Swapping side chains on a nanobody against TrbM

The target is conjugal transfer protein TrbM from Enterobacterales: MNNKFLTALLMSILAFSSTYAVADDSDPSVINQSVDANDPCTVFLCMAGKVRGETPSECSGPNKTFFKIVKKKKGKFKPSQTFDARKAFLGNCPSADPKEVSKILSKFGKVR

The starting nanobody is: EVQLVESGGGLVQAGGSLRLSCVASGITVSLQFAAWYRQPPGNERDWVATIWNSFKMQADSVKGRFTVSRDNAKNTLYLQMNSLEPEDTATYYCWDFSRRIWGQGTLVTVSS

In silico complex, binder last:
Amino acid sequence: MNNKFLTALLMSILAFSSTYAVADDSDPSVINQSVDANDPCTVFLCMAGKVRGETPSECSGPNKTFFKIVKKKKGKFKPSQTFDARKAFLGNCPSADPKEVSKILSKFGKVR
Amino acid sequence: EVQLVESGGGLVQAGGSLRLSCVASGITVSLQFAAWYRQPPGNERDWVATIWNSFKMQADSVKGRFTVSRDNAKNTLYLQMNSLEPEDTATYYCWDFSRRIWGQGTLVTVSS
């Protein structure tokens, strides 16, 4: 066992983030802007598509974000609490249409 | 300072067609991740159609009748509306997912 739990590891947490990766915007047929897979509006859009059987590759991450929202108690899955947590997450998006959110939650709100 | 300006609304008879435009003003604006919403009189703002890169999706109520498209050279989002019904009467809004901004809206009235 590495017993070096010394306070000496409390030092610098200065991380360089890349200043940016600029999307190459040459022609409408080519350029994609990266999106935050954890952004509630992106997750809303992707899950609205999933309700309709649409799963573009850009939605792989956002869809995973939605299903990672799970509530458990003593290792047991809690469907109603999971539904509520997923509803609250989508509600952080100002453009999330309540009727579309209801469709998403009806199909996927209690699914593991 | 980015603004979205919708145009092309007006009065049209049922069964008719309209094309709405949403011009993004301000430099370096890209409508890669954008949508159309509508707000019927006295109701909430409903999602209508989304374009994200090459991916397009429509609400069930307009599928097969409305088509979203984009012209990046003109920084313009379009909504082609065919087979209009009185229930399509609403103020139509452009939404930019990346910048979380709304346009000012354009009124579409469909008479029977």

The site combines helical target residues, including C41, T42, L45, G49 and E58, with loop residues such as V35, D39, P94 and S95. The binder meets it with both CDR loops and framework. Numbering runs sequentially along each chain, without an antibody scheme. Every structure here, and every gain, loss or tie, comes from computation rather than measurement. Each step modifies the template, meaning the best design so far.

The first step is Q32N, in CDR1. Versus the starting design, this variant is probably the stronger binder. Glutamine only grazes the target's I31, whereas asparagine, one carbon shorter, rests against the target's Q33. The shorter amide may fit this loop more easily. Q32N enters the template.

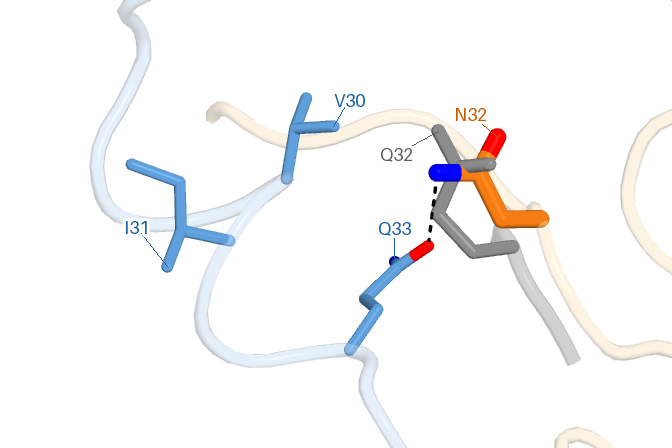
Q32N near target V30, I31 and Q33, with the old side chain gray, the new one orange and target residues blue. Throughout, dashed lines are the polar contacts of just the one model drawn; the description keeps to bonds found in a majority of the models.

Next come V29K in CDR1 and M57V in CDR2. Binding with the pair is predicted to worsen sharply. Position 29 goes from no steady contact to brushing the target's V30. Methionine 57 lies across the target's L45, A48, G49 and R52, but valine keeps only G49, and the binder shifts. Valine may be too short for this helix face, though the swaps cannot be judged separately.

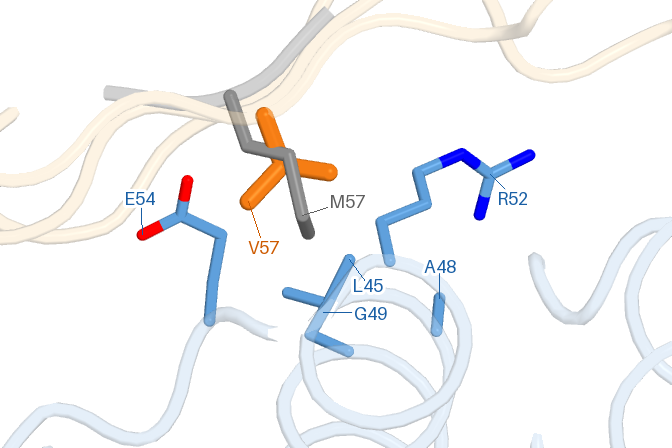
M57V beside target L45, A48, G49 and R52.

Following S30D in CDR1 and W95R in CDR3, the modelled complex is far less stable. In the template, the backbone of S30 hydrogen-bonds to the target's Q33, while W95 both presses on and hydrogen-bonds to the target's S95. The variant has no reliable placement. Trading a broad ring for a flexible charge could explain this, but so could the new aspartate.

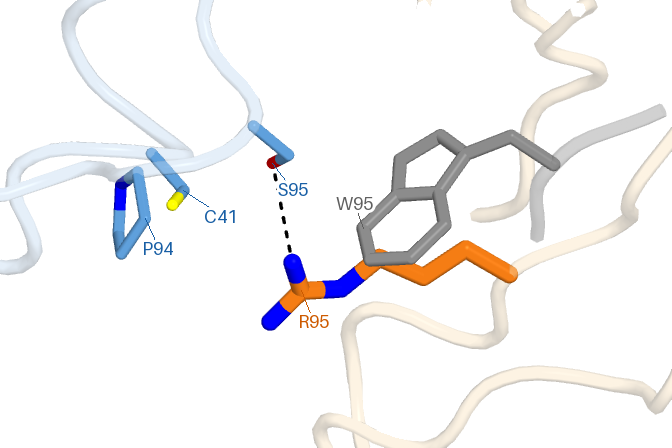
W95R beside target C41, P94 and S95.

The next step pairs N32I with F97W, in CDR3. Versus the template, this variant is probably much the weaker binder. Isoleucine loses the contact with the target's Q33. Tryptophan keeps phenylalanine's partners, the target's C41 and L45, and adds F44, C93 and S95. However, the binder moves, and its Y37 and W95 lose hydrogen bonds to the target's S95. The larger ring may displace its neighbours, although N32I could also contribute.

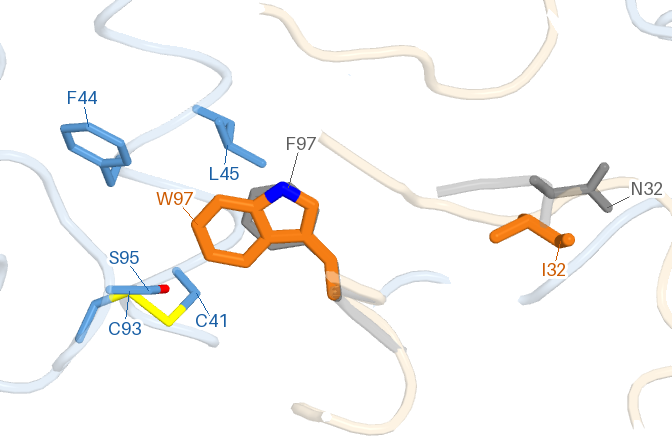
F97W and N32I, with target C41, F44, L45 and S95, and the old binder overlaid on the new pose.

Binding with S98K, also in CDR3, is expected to worsen greatly. Serine lightly touches the target's Q33 and V35, and lysine only skims Q33. The binder repositions and its N32 leaves the target's Q33. A long, charged side chain may be hard to accommodate here.

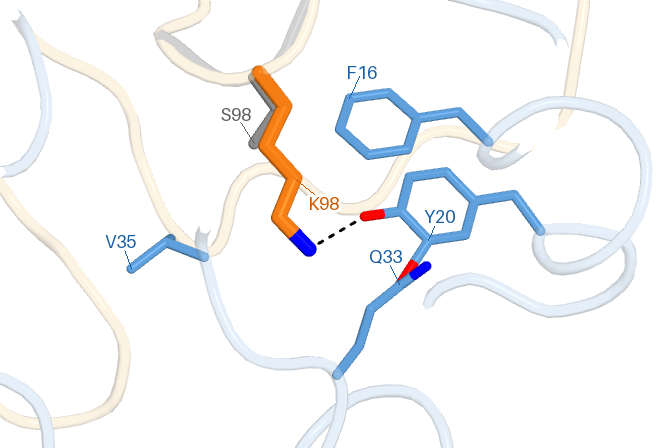
S98K near target Q33 and V35, with the old binder overlaid on the new pose.

Following F97Y, the complex is predicted to be less stable. The ring stays on the target's C41 but leaves L45, and a new salt bridge between binder K56 and target D25 does not compensate. The added hydroxyl plausibly suits this nonpolar patch poorly.

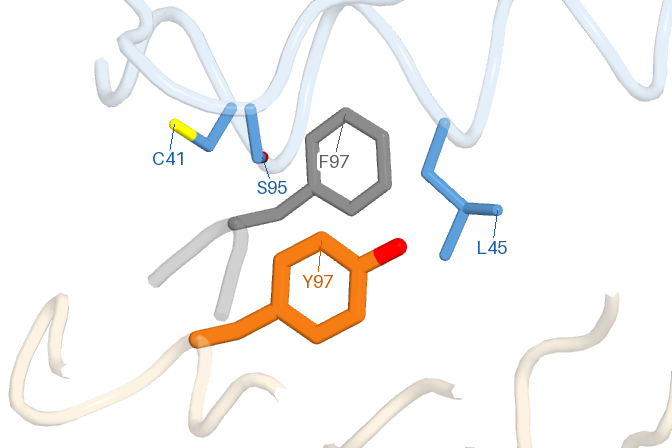
F97Y beside target C41, L45 and S95.

Versus the template, the M57Q variant is probably a far weaker binder. Methionine's packing along the helix gives way to faint contacts with the target's L45, G49 and E54. As the binder shifts, its F33 leaves the target's V35 and its F55 leaves E54. Glutamine is nearly as long as methionine, so its polarity is the likelier problem.

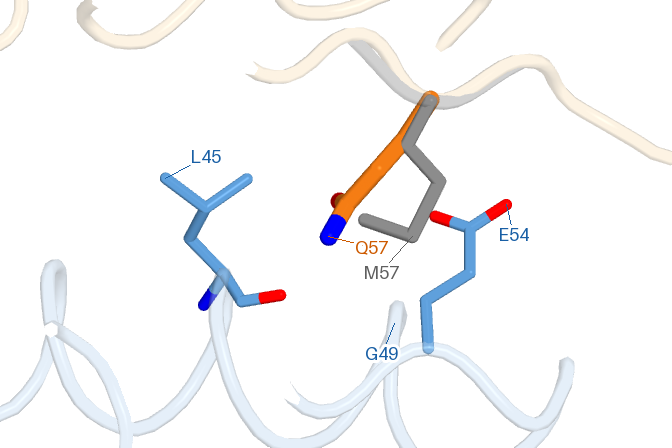
M57Q near target L45, G49 and E54, with the old binder overlaid on the new pose.

Binding with S30N and the CDR3 swap R100Y is predicted to improve. Arginine 100 forms a salt bridge with the target's D39. Tyrosine hydrogen-bonds to that same aspartate and also lays its ring against D39, C41 and P94, apparently serving both polar and nonpolar neighbours. The pose changes, and binder positions 30 and 32 both lose the target's Q33. This step alone cannot divide the credit, and both swaps join the template.

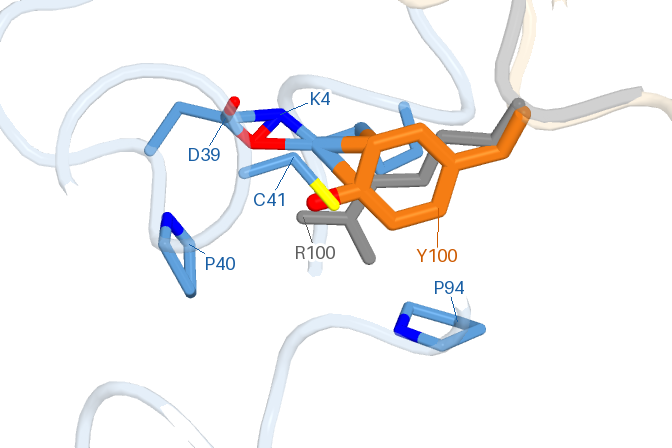
R100Y beside target D39, C41 and P94, with the old binder overlaid on the new pose.

Following W52K and N53Q in CDR2, the computed complex is much less stable. The template's W52 spans the target's V35, T42, C46, E58 and C59, while N53 just reaches E58. The variant finds no dependable pose. Lysine probably cannot replace so broad a ring, though the glutamine's share is unknown.

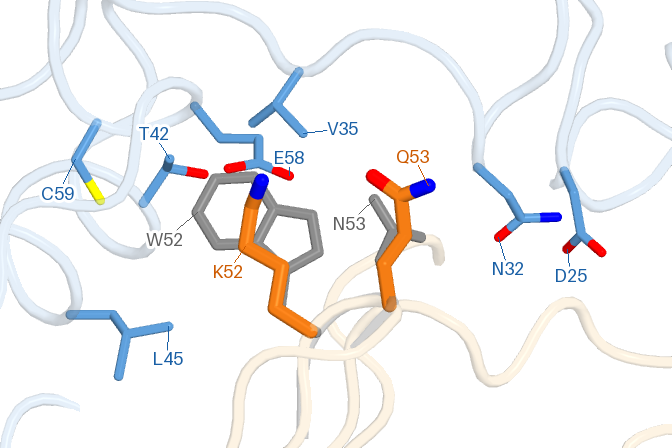
W52K and N53Q near target V35, T42, E58 and C59, with the variant overlaid on the earlier pose.

Versus the template, the F97D variant is probably the weaker binder. Aspartate still touches the target's C41 and L45 and gains a hydrogen bond to T42, but it brings a negative charge close to the target's D39. Binder F33 and T50 also lose their hold on L45. Repulsion and poorer nonpolar packing likely outweigh the new bond.

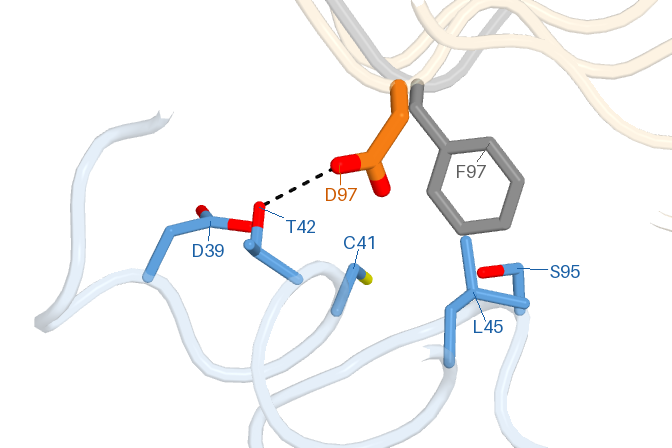
F97D beside target D39, C41, T42 and L45.

Binding with N53V is predicted to worsen markedly. Where asparagine barely meets the target's E58, valine packs against V30, I31 and E58. Elsewhere, binder F33 loses the target's T42 and L45, and binder D60 loses its salt bridge to the target's R52. The local gain seems to come at the expense of the wider interface.

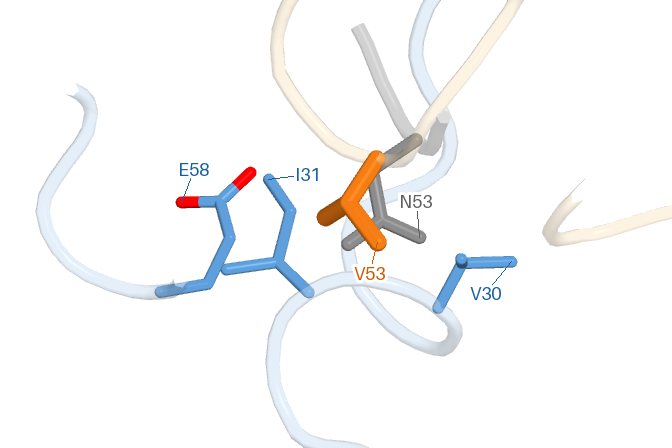
N53V near target V30, I31 and E58, with the old binder overlaid on the new pose.

Following N30R and F33Y in CDR1, the modelled complex is about equally stable. Arginine reaches the target's V30, where asparagine has no steady partner. Tyrosine keeps phenylalanine's packing on the target's T42 and L45, adds a hydrogen bond to T42 and gives up V35. These changes may roughly cancel, and the template stays unchanged.

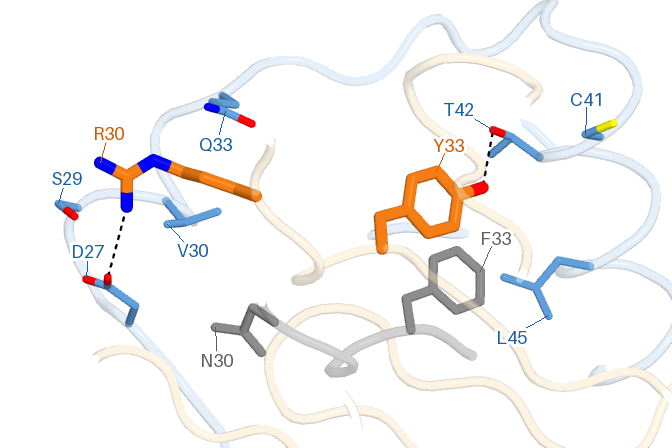
F33Y and N30R near target V30, T42 and L45.

Versus the template, the Y100R variant is probably the weaker binder. The salt bridge to the target's D39 returns, but the packing on C41 and P94 disappears and the binder shifts. Because N30 stays in place, this reversal isolates position 100 and shows that the predictions prefer tyrosine there.

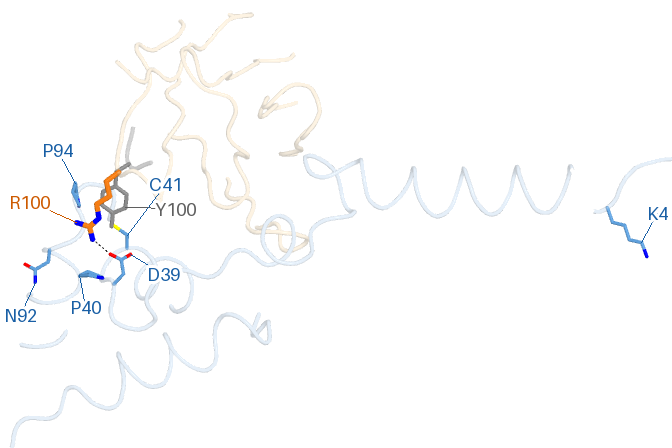
Y100R beside target D39, C41 and P94.

Binding with M57L is expected to improve. Leucine keeps the target's A48, G49 and R52 and exchanges L45 for E54. In the adjusted pose, binder N53 hydrogen-bonds to the target's E58. Leucine is nonpolar, unlike glutamine, and reaches farther than valine, which may explain its fit. M57L enters the template.

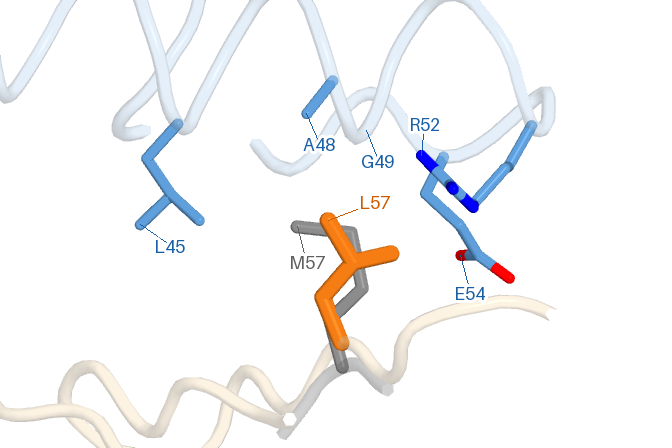
M57L beside target L45, A48, G49, R52 and E54.

Following N30L and F33S, the complex is predicted to be less stable. Position 30 has no steady contact before or after. Phenylalanine 33 covers the target's V35, T42 and L45, whereas serine scarcely reaches L45. The missing ring is the likelier cause, though neither swap is tested alone.

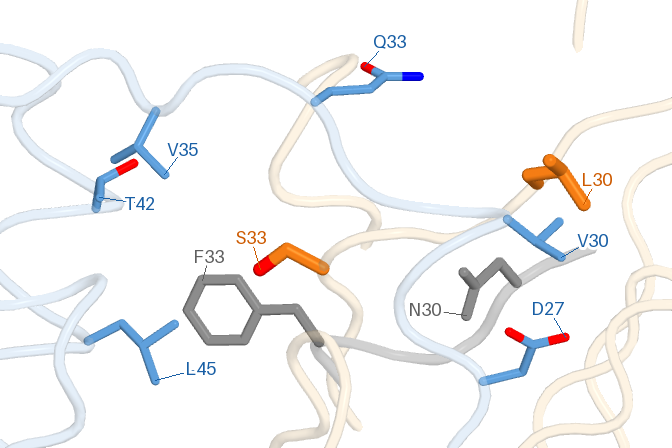
F33S and N30L near target V35, T42 and L45.

Versus the template, the variant with W52S and L57H is probably far weaker as a binder. It removes both the tryptophan spanning the target's V35, T42, C46, E58 and C59 and the leucine lying on its A48, G49, R52 and E54. No trustworthy pose remains, and either loss could be responsible.

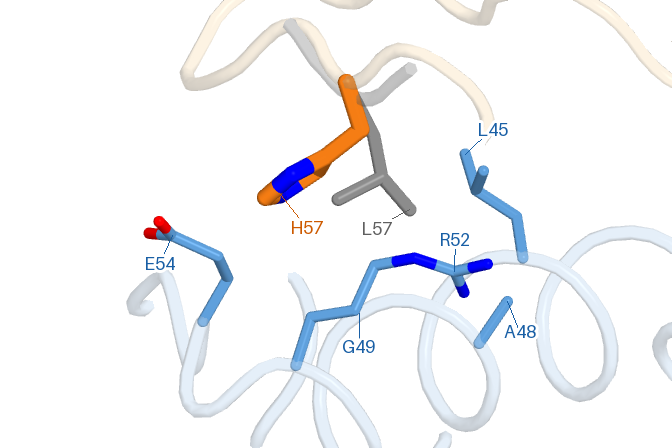
L57H near target A48, G49, R52 and E54, with the variant overlaid on the earlier pose.

The best design carries S30N, Q32N, M57L and R100Y. It is predicted to bind far better than the start, with a confidently modelled interface: EVQLVESGGGLVQAGGSLRLSCVASGITVNLNFAAWYRQPPGNERDWVATIWNSFKLQADSVKGRFTVSRDNAKNTLYLQMNSLEPEDTATYYCWDFSRYIWGQGTLVTVSS

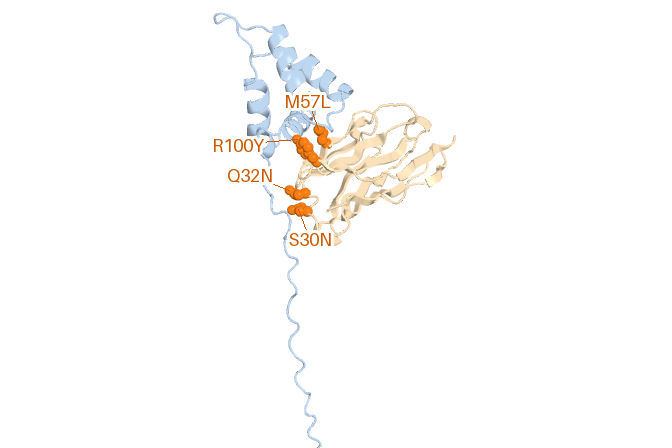
The final complex, with the target pale blue, the binder pale orange and side chains that differ from the start as orange spheres.

Against TrbM, the predictions favor nonpolar and aromatic side chains over the helical surface, with polar partners around it. On the binder, that means leucine at 57, phenylalanine at 97 beside the target's C41, and tyrosine at 100, which combines packing with a hydrogen bond to the target's D39. They also favor keeping an aromatic ring at 33 and tryptophans at 52 and 95, although these are only changed in paired swaps. Asparagine suits binder position 53, next to the target's E58. It also helps early at 32, but that contact does not persist.

The binder's framework supplies further contacts, whose importance is untested. Its Y37 and W102 meet the target's S95, its W47 lies on R52, D97 and E100, and its D46 and D60 form salt bridges with the target's K99 and with R52 and K103, respectively.

The predictions argue against glutamine at binder position 57, tyrosine or aspartate at 97, lysine at 98 and valine at 53. More broadly, they disfavor extra contacts that come at the cost of established packing.